Q: The target is peptide-methionine (S)-S-oxide reductase, possibly one domain of it. Target sequence: MSPATATALTEKATFGAGCFWGTEHIFNKHFKNAGIISTKVGFMGGELENPSYKQVKTGTTNHAEVCEIIFDPTQVSFERLTDFFYSMHDPTTLNEQGPEDIGTQYRSAIFYHNDEQKAIAERVTKQVQEKHLPNTPIVTTLEPATTFFDAEDYHQFYLENNPDGYACPTHYLRW
Starting minibinder sequence: GYEEYKAARREKMREYKEAMDELSGGGDYDEFFRNATPEQLRQAWRAHRKLRKDLEQLWEEYKAQ
Every structure and outcome discussed here is a model's prediction, and none has been tested by experiment.

Q: Take the first mutant: Y5F on the binder's helix 1, Y29I on helix 2, and H48F and L55V on helix 3. How does it compare with the starting design?

A: It is predicted to bind more tightly, so all four mutations are carried forward. H48 hydrogen-bonds to the target's Y166 and also touches C168 and P169; F48 gives up that bond and lies against C19, W21, L159, C168 and P169. F5 makes firmer contact with the target's Y154 than Y5 does, I29 moves from A167 to Y166, and V55 trades W21 for Y154 while keeping Y158. A nonpolar ring probably suits the largely nonpolar surroundings of position 48, but the four mutations are not separated.

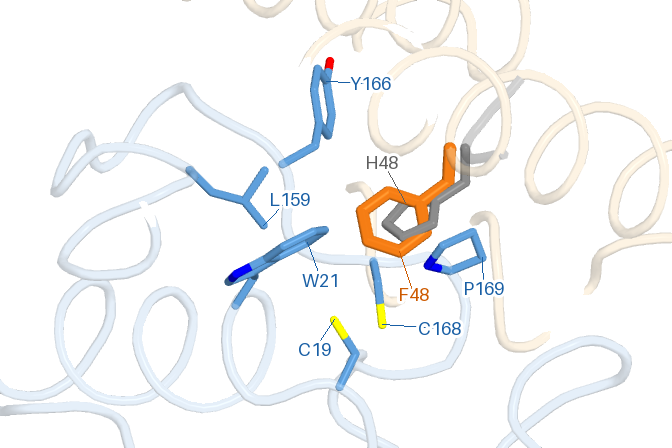
H48F, with the old side chain in gray, the new one in orange and the target's C19, W21, L159, Y166, C168 and P169 in blue. Here and below, any dashes link polar atoms that lie close in one sampled model; the description keeps to bonds found in a majority of the models.

Q: Next come R9N on helix 1 and F33L on helix 2. What happens?

A: This mutant is predicted to weaken binding greatly, and the running best stays. There, R9 hydrogen-bonds to the backbone of the target's Y154, and F33 sits against P169 and Y172. The model cannot place the mutant reliably, so it offers no new contacts to compare. Leucine lacks the aromatic ring that F33 presents to Y172, a possible factor, though either mutation could be responsible.

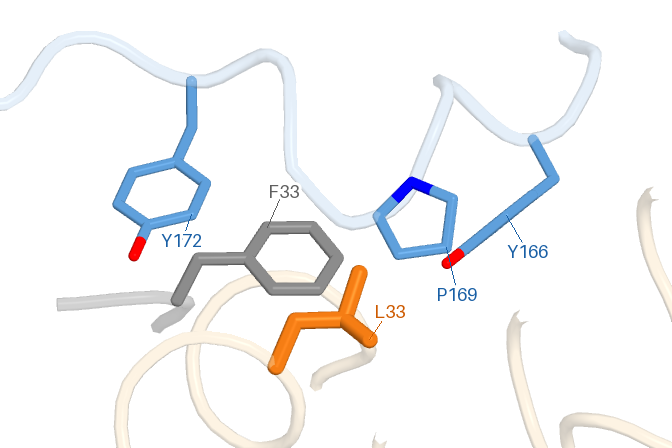
F33L, with the target's Y166, P169 and Y172.

Q: What about D21M on helix 1, F33N on helix 2, and R49A and L51F on helix 3?

A: The mutant underperforms in silico and is set aside. M21 still touches the target's Y166 but loses D21's hydrogen bond to it. N33 keeps the contacts with P169 and Y172, and F51 adds W21 while losing a backbone hydrogen bond to Y158. A49 can no longer form R49's salt bridge with the target's E100. That lost charge pairing may contribute, but four mutations arrive together.

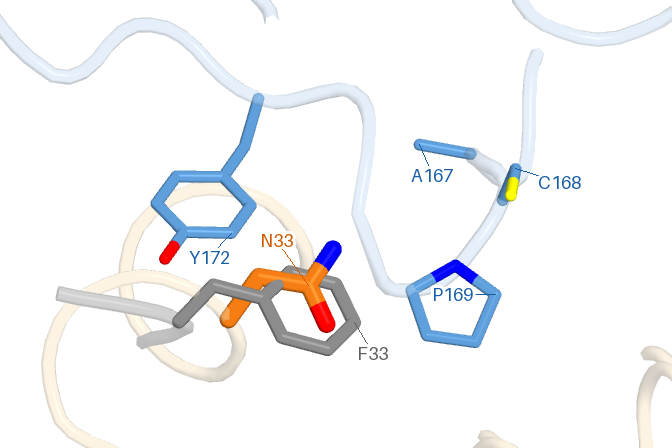
F33N, with the target's A167, C168, P169 and Y172.

Q: Now Y16E on helix 1, I29V on helix 2, and A44F and R52M on helix 3?

A: The complex is predicted to be strongly destabilized, so none of these is kept. In the running best, Y16 contacts the target's Y166 and hydrogen-bonds to the backbone of A167, I29 also meets Y166, A44 lies on P169, and R52 pairs with the acidic E100 and D101 while touching W21. The mutant's own placement is too uncertain to interpret. Methionine has no charge to offer those acids, which is one plausible reason among several.

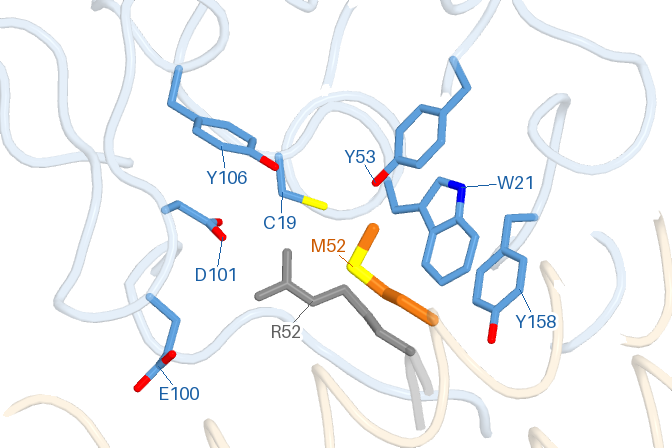
R52M, with the target's C19, W21, Y53, E100, D101, Y106 and Y158.

Q: How do R10N and D21L, both on helix 1, fare?

A: Predicted binding is essentially unchanged, and the running best stays. R10 has only a faint contact with the target's E160, and N10 has no lasting one. L21 loses both D21's hydrogen bond to Y166 and its contact there, while R9 loses its hydrogen bond to the backbone of Y154. These losses would suggest a weaker mutant, so the contacts do not explain the tie; perhaps these interactions contribute little.

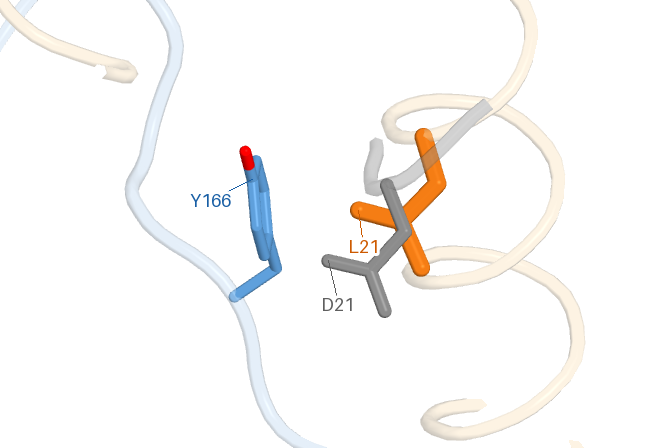
D21L, with the target's Y166.

Q: And R9N on helix 1 with W45S on helix 3?

A: This pair is predicted to boost binding, and both mutations join the running best. N9 replaces R9's bond to the backbone of the target's Y154 with a hydrogen bond and contact at Y158. W45 spreads over G98, P99, D101, P169 and T170, whereas S45 touches only P99 and E100. Elsewhere, L41 gains P99, and D30 exchanges its contacts at L173 for a salt bridge with K29. A small polar residue may suit position 45 beside E100, but the pair is not separated, and R9N also appears in the poorly ranked mutant with F33L.

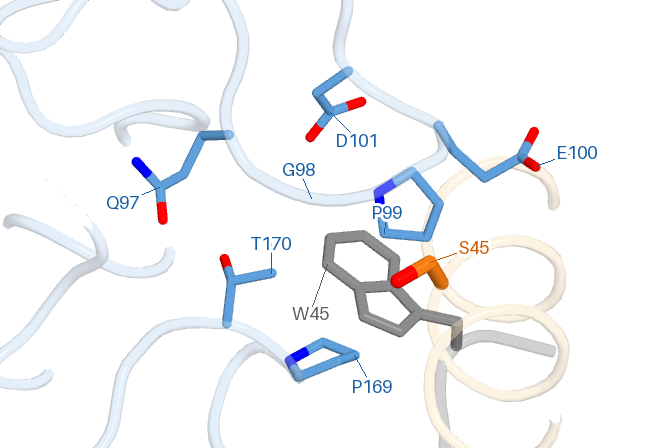
W45S, with the target's Q97, G98, P99, E100, D101, P169 and T170.

Q: Does I29Y with F33L, both on helix 2, change anything?

A: No clear change is predicted, so the running best stays. Y29 keeps I29's contact with the target's Y166 and adds A167, including a hydrogen bond to its backbone. L33 retains P169 and Y172 but loses F33's contacts with A167 and C168. The gain at 29 may offset the loss at 33.

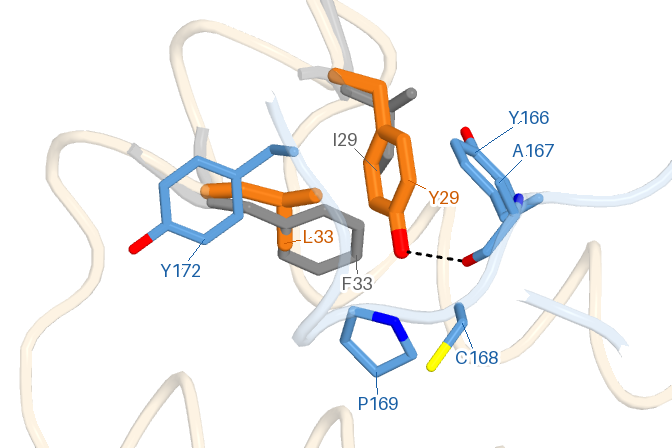
F33L and I29Y, with the target's Y166, A167, C168, P169 and Y172.

Q: What if I29Y is paired with K63L, near the end of helix 3?

A: The mutant performs on a par with the running best, which is retained. Y29 contacts the target's A167 instead of Y166, while position 63 has no steady target contact with either residue. D30 also gains a contact with Y172. Isoleucine and tyrosine both offer nonpolar surface at position 29, which may be why the exchange costs little.

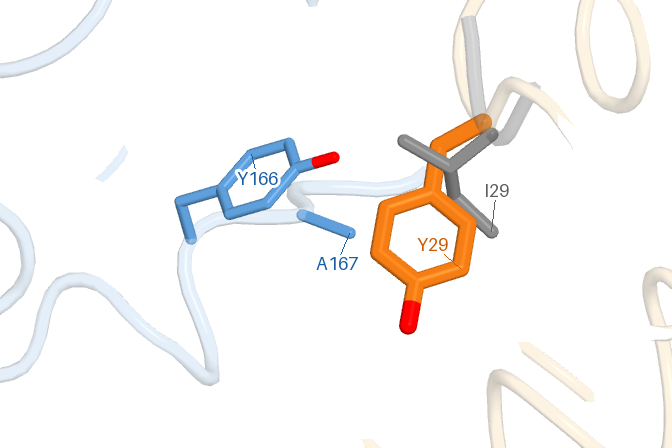
I29Y, with the target's Y166 and A167.

Q: D30E on helix 2 and E61D on helix 3 look conservative. Are they?

A: Not according to the model: the mutant is predicted to bind far more weakly and is dropped. Yet E30 keeps D30's salt bridge with the target's K29, and position 61 has no steady target contact before or after. Both mutations preserve charge, and the contacts give no explanation for so large a drop.

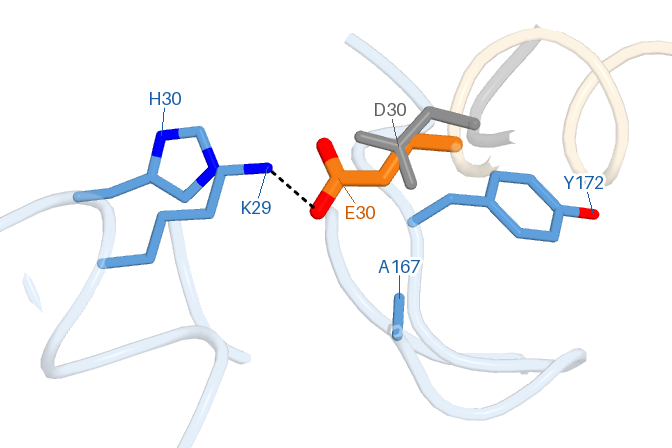
D30E, with the target's K29, H30, A167 and Y172.

Q: Then how does D30E behave beside I29Y, again on helix 2?

A: Here the prediction is a near tie, and the running best remains. E30 holds the salt bridge with the target's K29 and adds contact with Y172, while Y29 shifts from Y166 to A167. R49 loses its salt bridge with E100. Glutamate keeps the negative charge that K29 can pair with, so D30E is not harmful in every setting.

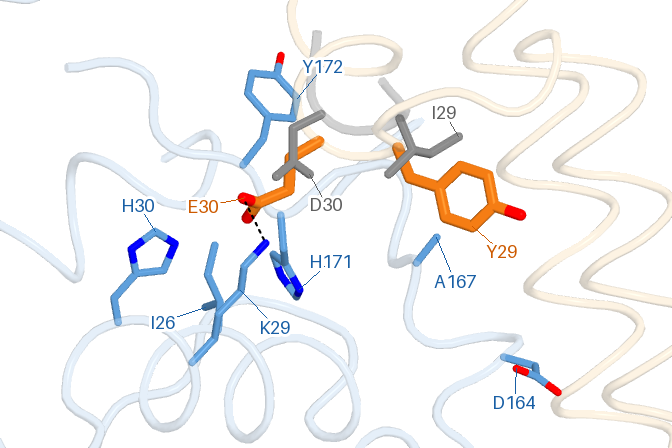
D30E and I29Y, with the target's I26, K29, H30, D164, A167, H171 and Y172.

Q: What do G1S, at the binder's loose start, and F33L on helix 2 do together?

A: They are predicted to diminish binding, and neither is kept. Position 1 has no steady target contact as glycine or serine. L33 keeps the target's P169 and Y172 but loses A167 and C168, as it does beside I29Y. The smaller, non-aromatic side chain probably covers this patch less well, a cost that Y29 may offset in the tied mutant.

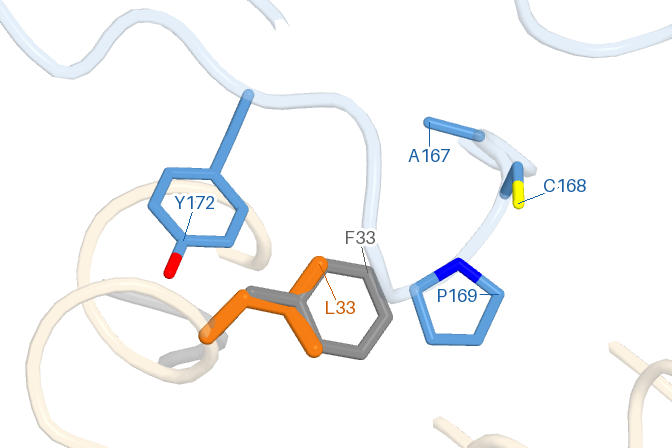
F33L, with the target's A167, C168, P169 and Y172.

Q: Consider V55T and W59L, both on helix 3.

A: The mutant falls far behind in silico, leaving the running best in place. V55 touches the target's W21, Y154 and Y158, but T55 keeps only W21. L59 still meets Y154, as W59 does. N9 loses its hydrogen bond and contact at Y158, despite new contacts from Y2 to F157 and from E60 to K54. Threonine's added polarity may fit poorly among these aromatic residues, though W59L could also contribute.

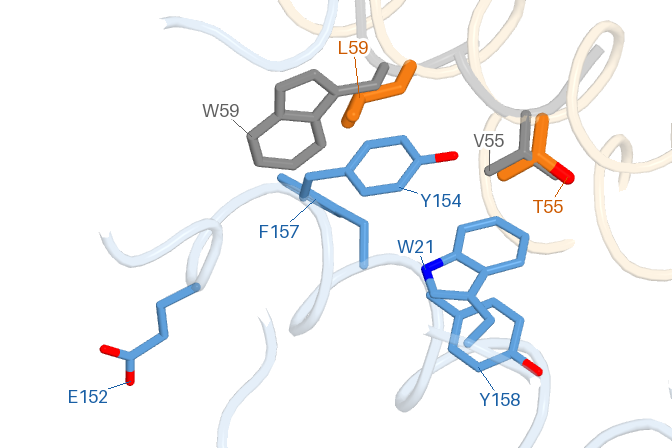
V55T and W59L, with the target's W21, E152, Y154, F157 and Y158.

Q: What follows from R14Y and Y16V on helix 1 with L51I and W59E on helix 3?

A: A large loss of predicted binding follows, and all four are rejected. In the running best, R14 has no steady target contact, Y16 meets the target's Y166, L51 meets W21, and W59 meets Y154. No trustworthy placement of the mutant emerges. Replacing W59 with a charged, non-aromatic residue beside Y154 is a likely handicap, but its share cannot be isolated.

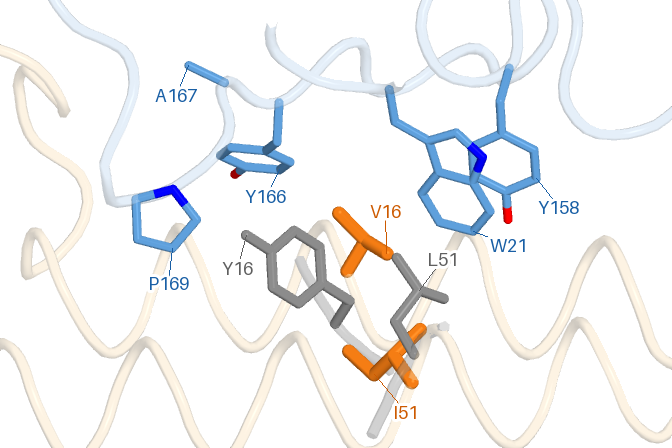
Y16V and L51I, with the mutant laid onto the earlier design's pose and the target's W21, Y158, Y166, A167 and P169 shown.

Q: And S45F with E56Q, both on helix 3?

A: They are predicted to destabilize the complex severely, so S45 and E56 stay. S45 contacts the target's P99 and E100; E56 touches Y53 and K57 and forms a salt bridge with K57. The mutant's pose is unreliable. Q56 is neutral and cannot keep that salt bridge, which may matter, but the effect of F45 is not separated.

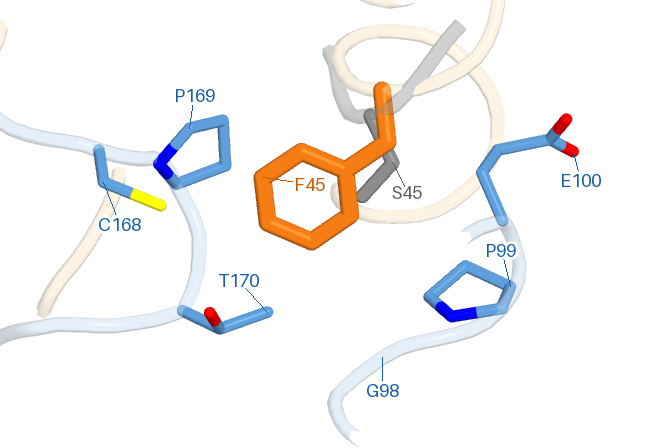
S45F, with the mutant laid onto the earlier design's pose and the target's G98, P99, E100, C168, P169 and T170 shown.

Q: How about F5L on helix 1 with A44E, S45G and F48L on helix 3?

A: This mutant is predicted to bind much more weakly, and the running best is unchanged. F5 meets the target's Y154, A44 meets P169, S45 meets P99 and E100, and F48 covers C19, W21, C168 and P169. The model settles on no dependable arrangement for the replacements. Losing two aromatic rings may hurt, but A44E and S45G are equally open to suspicion.

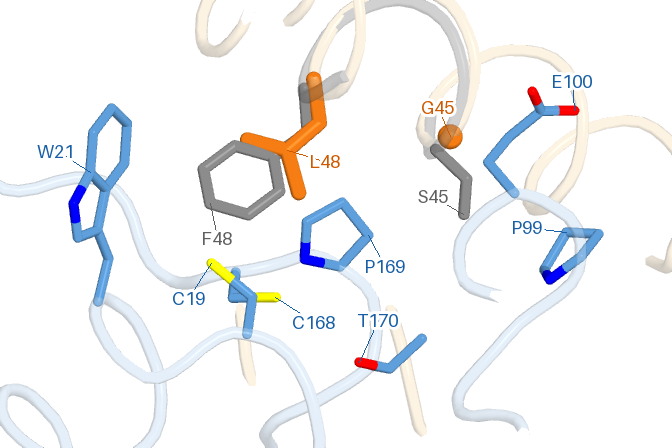
F48L and S45G, with the mutant laid onto the earlier design's pose and the target's C19, W21, P99, E100, C168, P169 and T170 shown.

Q: Finally, A44F and R52L, both on helix 3?

A: Predicted binding drops sharply, and neither mutation is adopted. A44 rests on the target's P169, while R52 touches C19 and W21 and forms a salt bridge with D101. Again the mutant lacks a reliable pose. L52 cannot pair with D101, and F44 is much bulkier than alanine; either could be to blame.

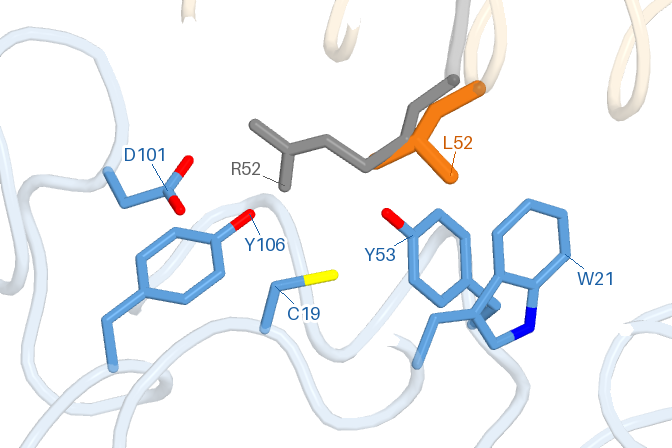
R52L, with the target's C19, W21, Y53, D101 and Y106.

Q: Which design is best overall?

A: The mutant that adds R9N and W45S to Y5F, Y29I, H48F and L55V. It is predicted to bind more tightly than the starting design. Final sequence: GYEEFKAANREKMREYKEAMDELSGGGDIDEFFRNATPEQLRQASRAFRKLRKDVEQLWEEYKAQ

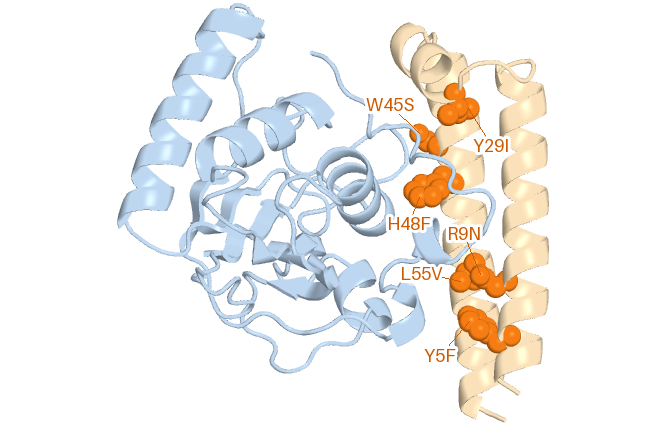
The whole final complex, with the target in pale blue, the binder in pale orange and the side chains that differ from the start as orange spheres.

Q: So what does this target want from a binder?

A: The predictions favor aromatic side chains at several positions. F48 covers the target's C19, W21, C168 and P169, and F33 covers A167, C168, P169 and Y172. Leucine at 33 ranges from neutral to harmful depending on its partners, so phenylalanine is the safer choice. F5 and W59 at Y154, and Y16 at Y166, also look worth keeping, although their replacements were never tested alone. Nonpolar V55 suits its aromatic neighbors, while position 29 accepts isoleucine or tyrosine.

Charge matters around the rim. The predictions favor R52 facing D101, R46 and R49 facing E100, E56 facing K57, and an acid at 30 facing K29. Losing the charge at 49, 52 or 56 accompanies weaker predictions, always alongside other mutations. N9 and S45 work together in the best design, and small A44 fits against P169.

What to avoid, with the doubt that combined mutations leave, is bulk or negative charge at 44, neutral residues at 52, and polar or charged replacements at the aromatic contacts. Matching contacts is no guarantee either: D30E keeps its salt bridge in both mutants that carry it, yet one ties and the other falls far behind.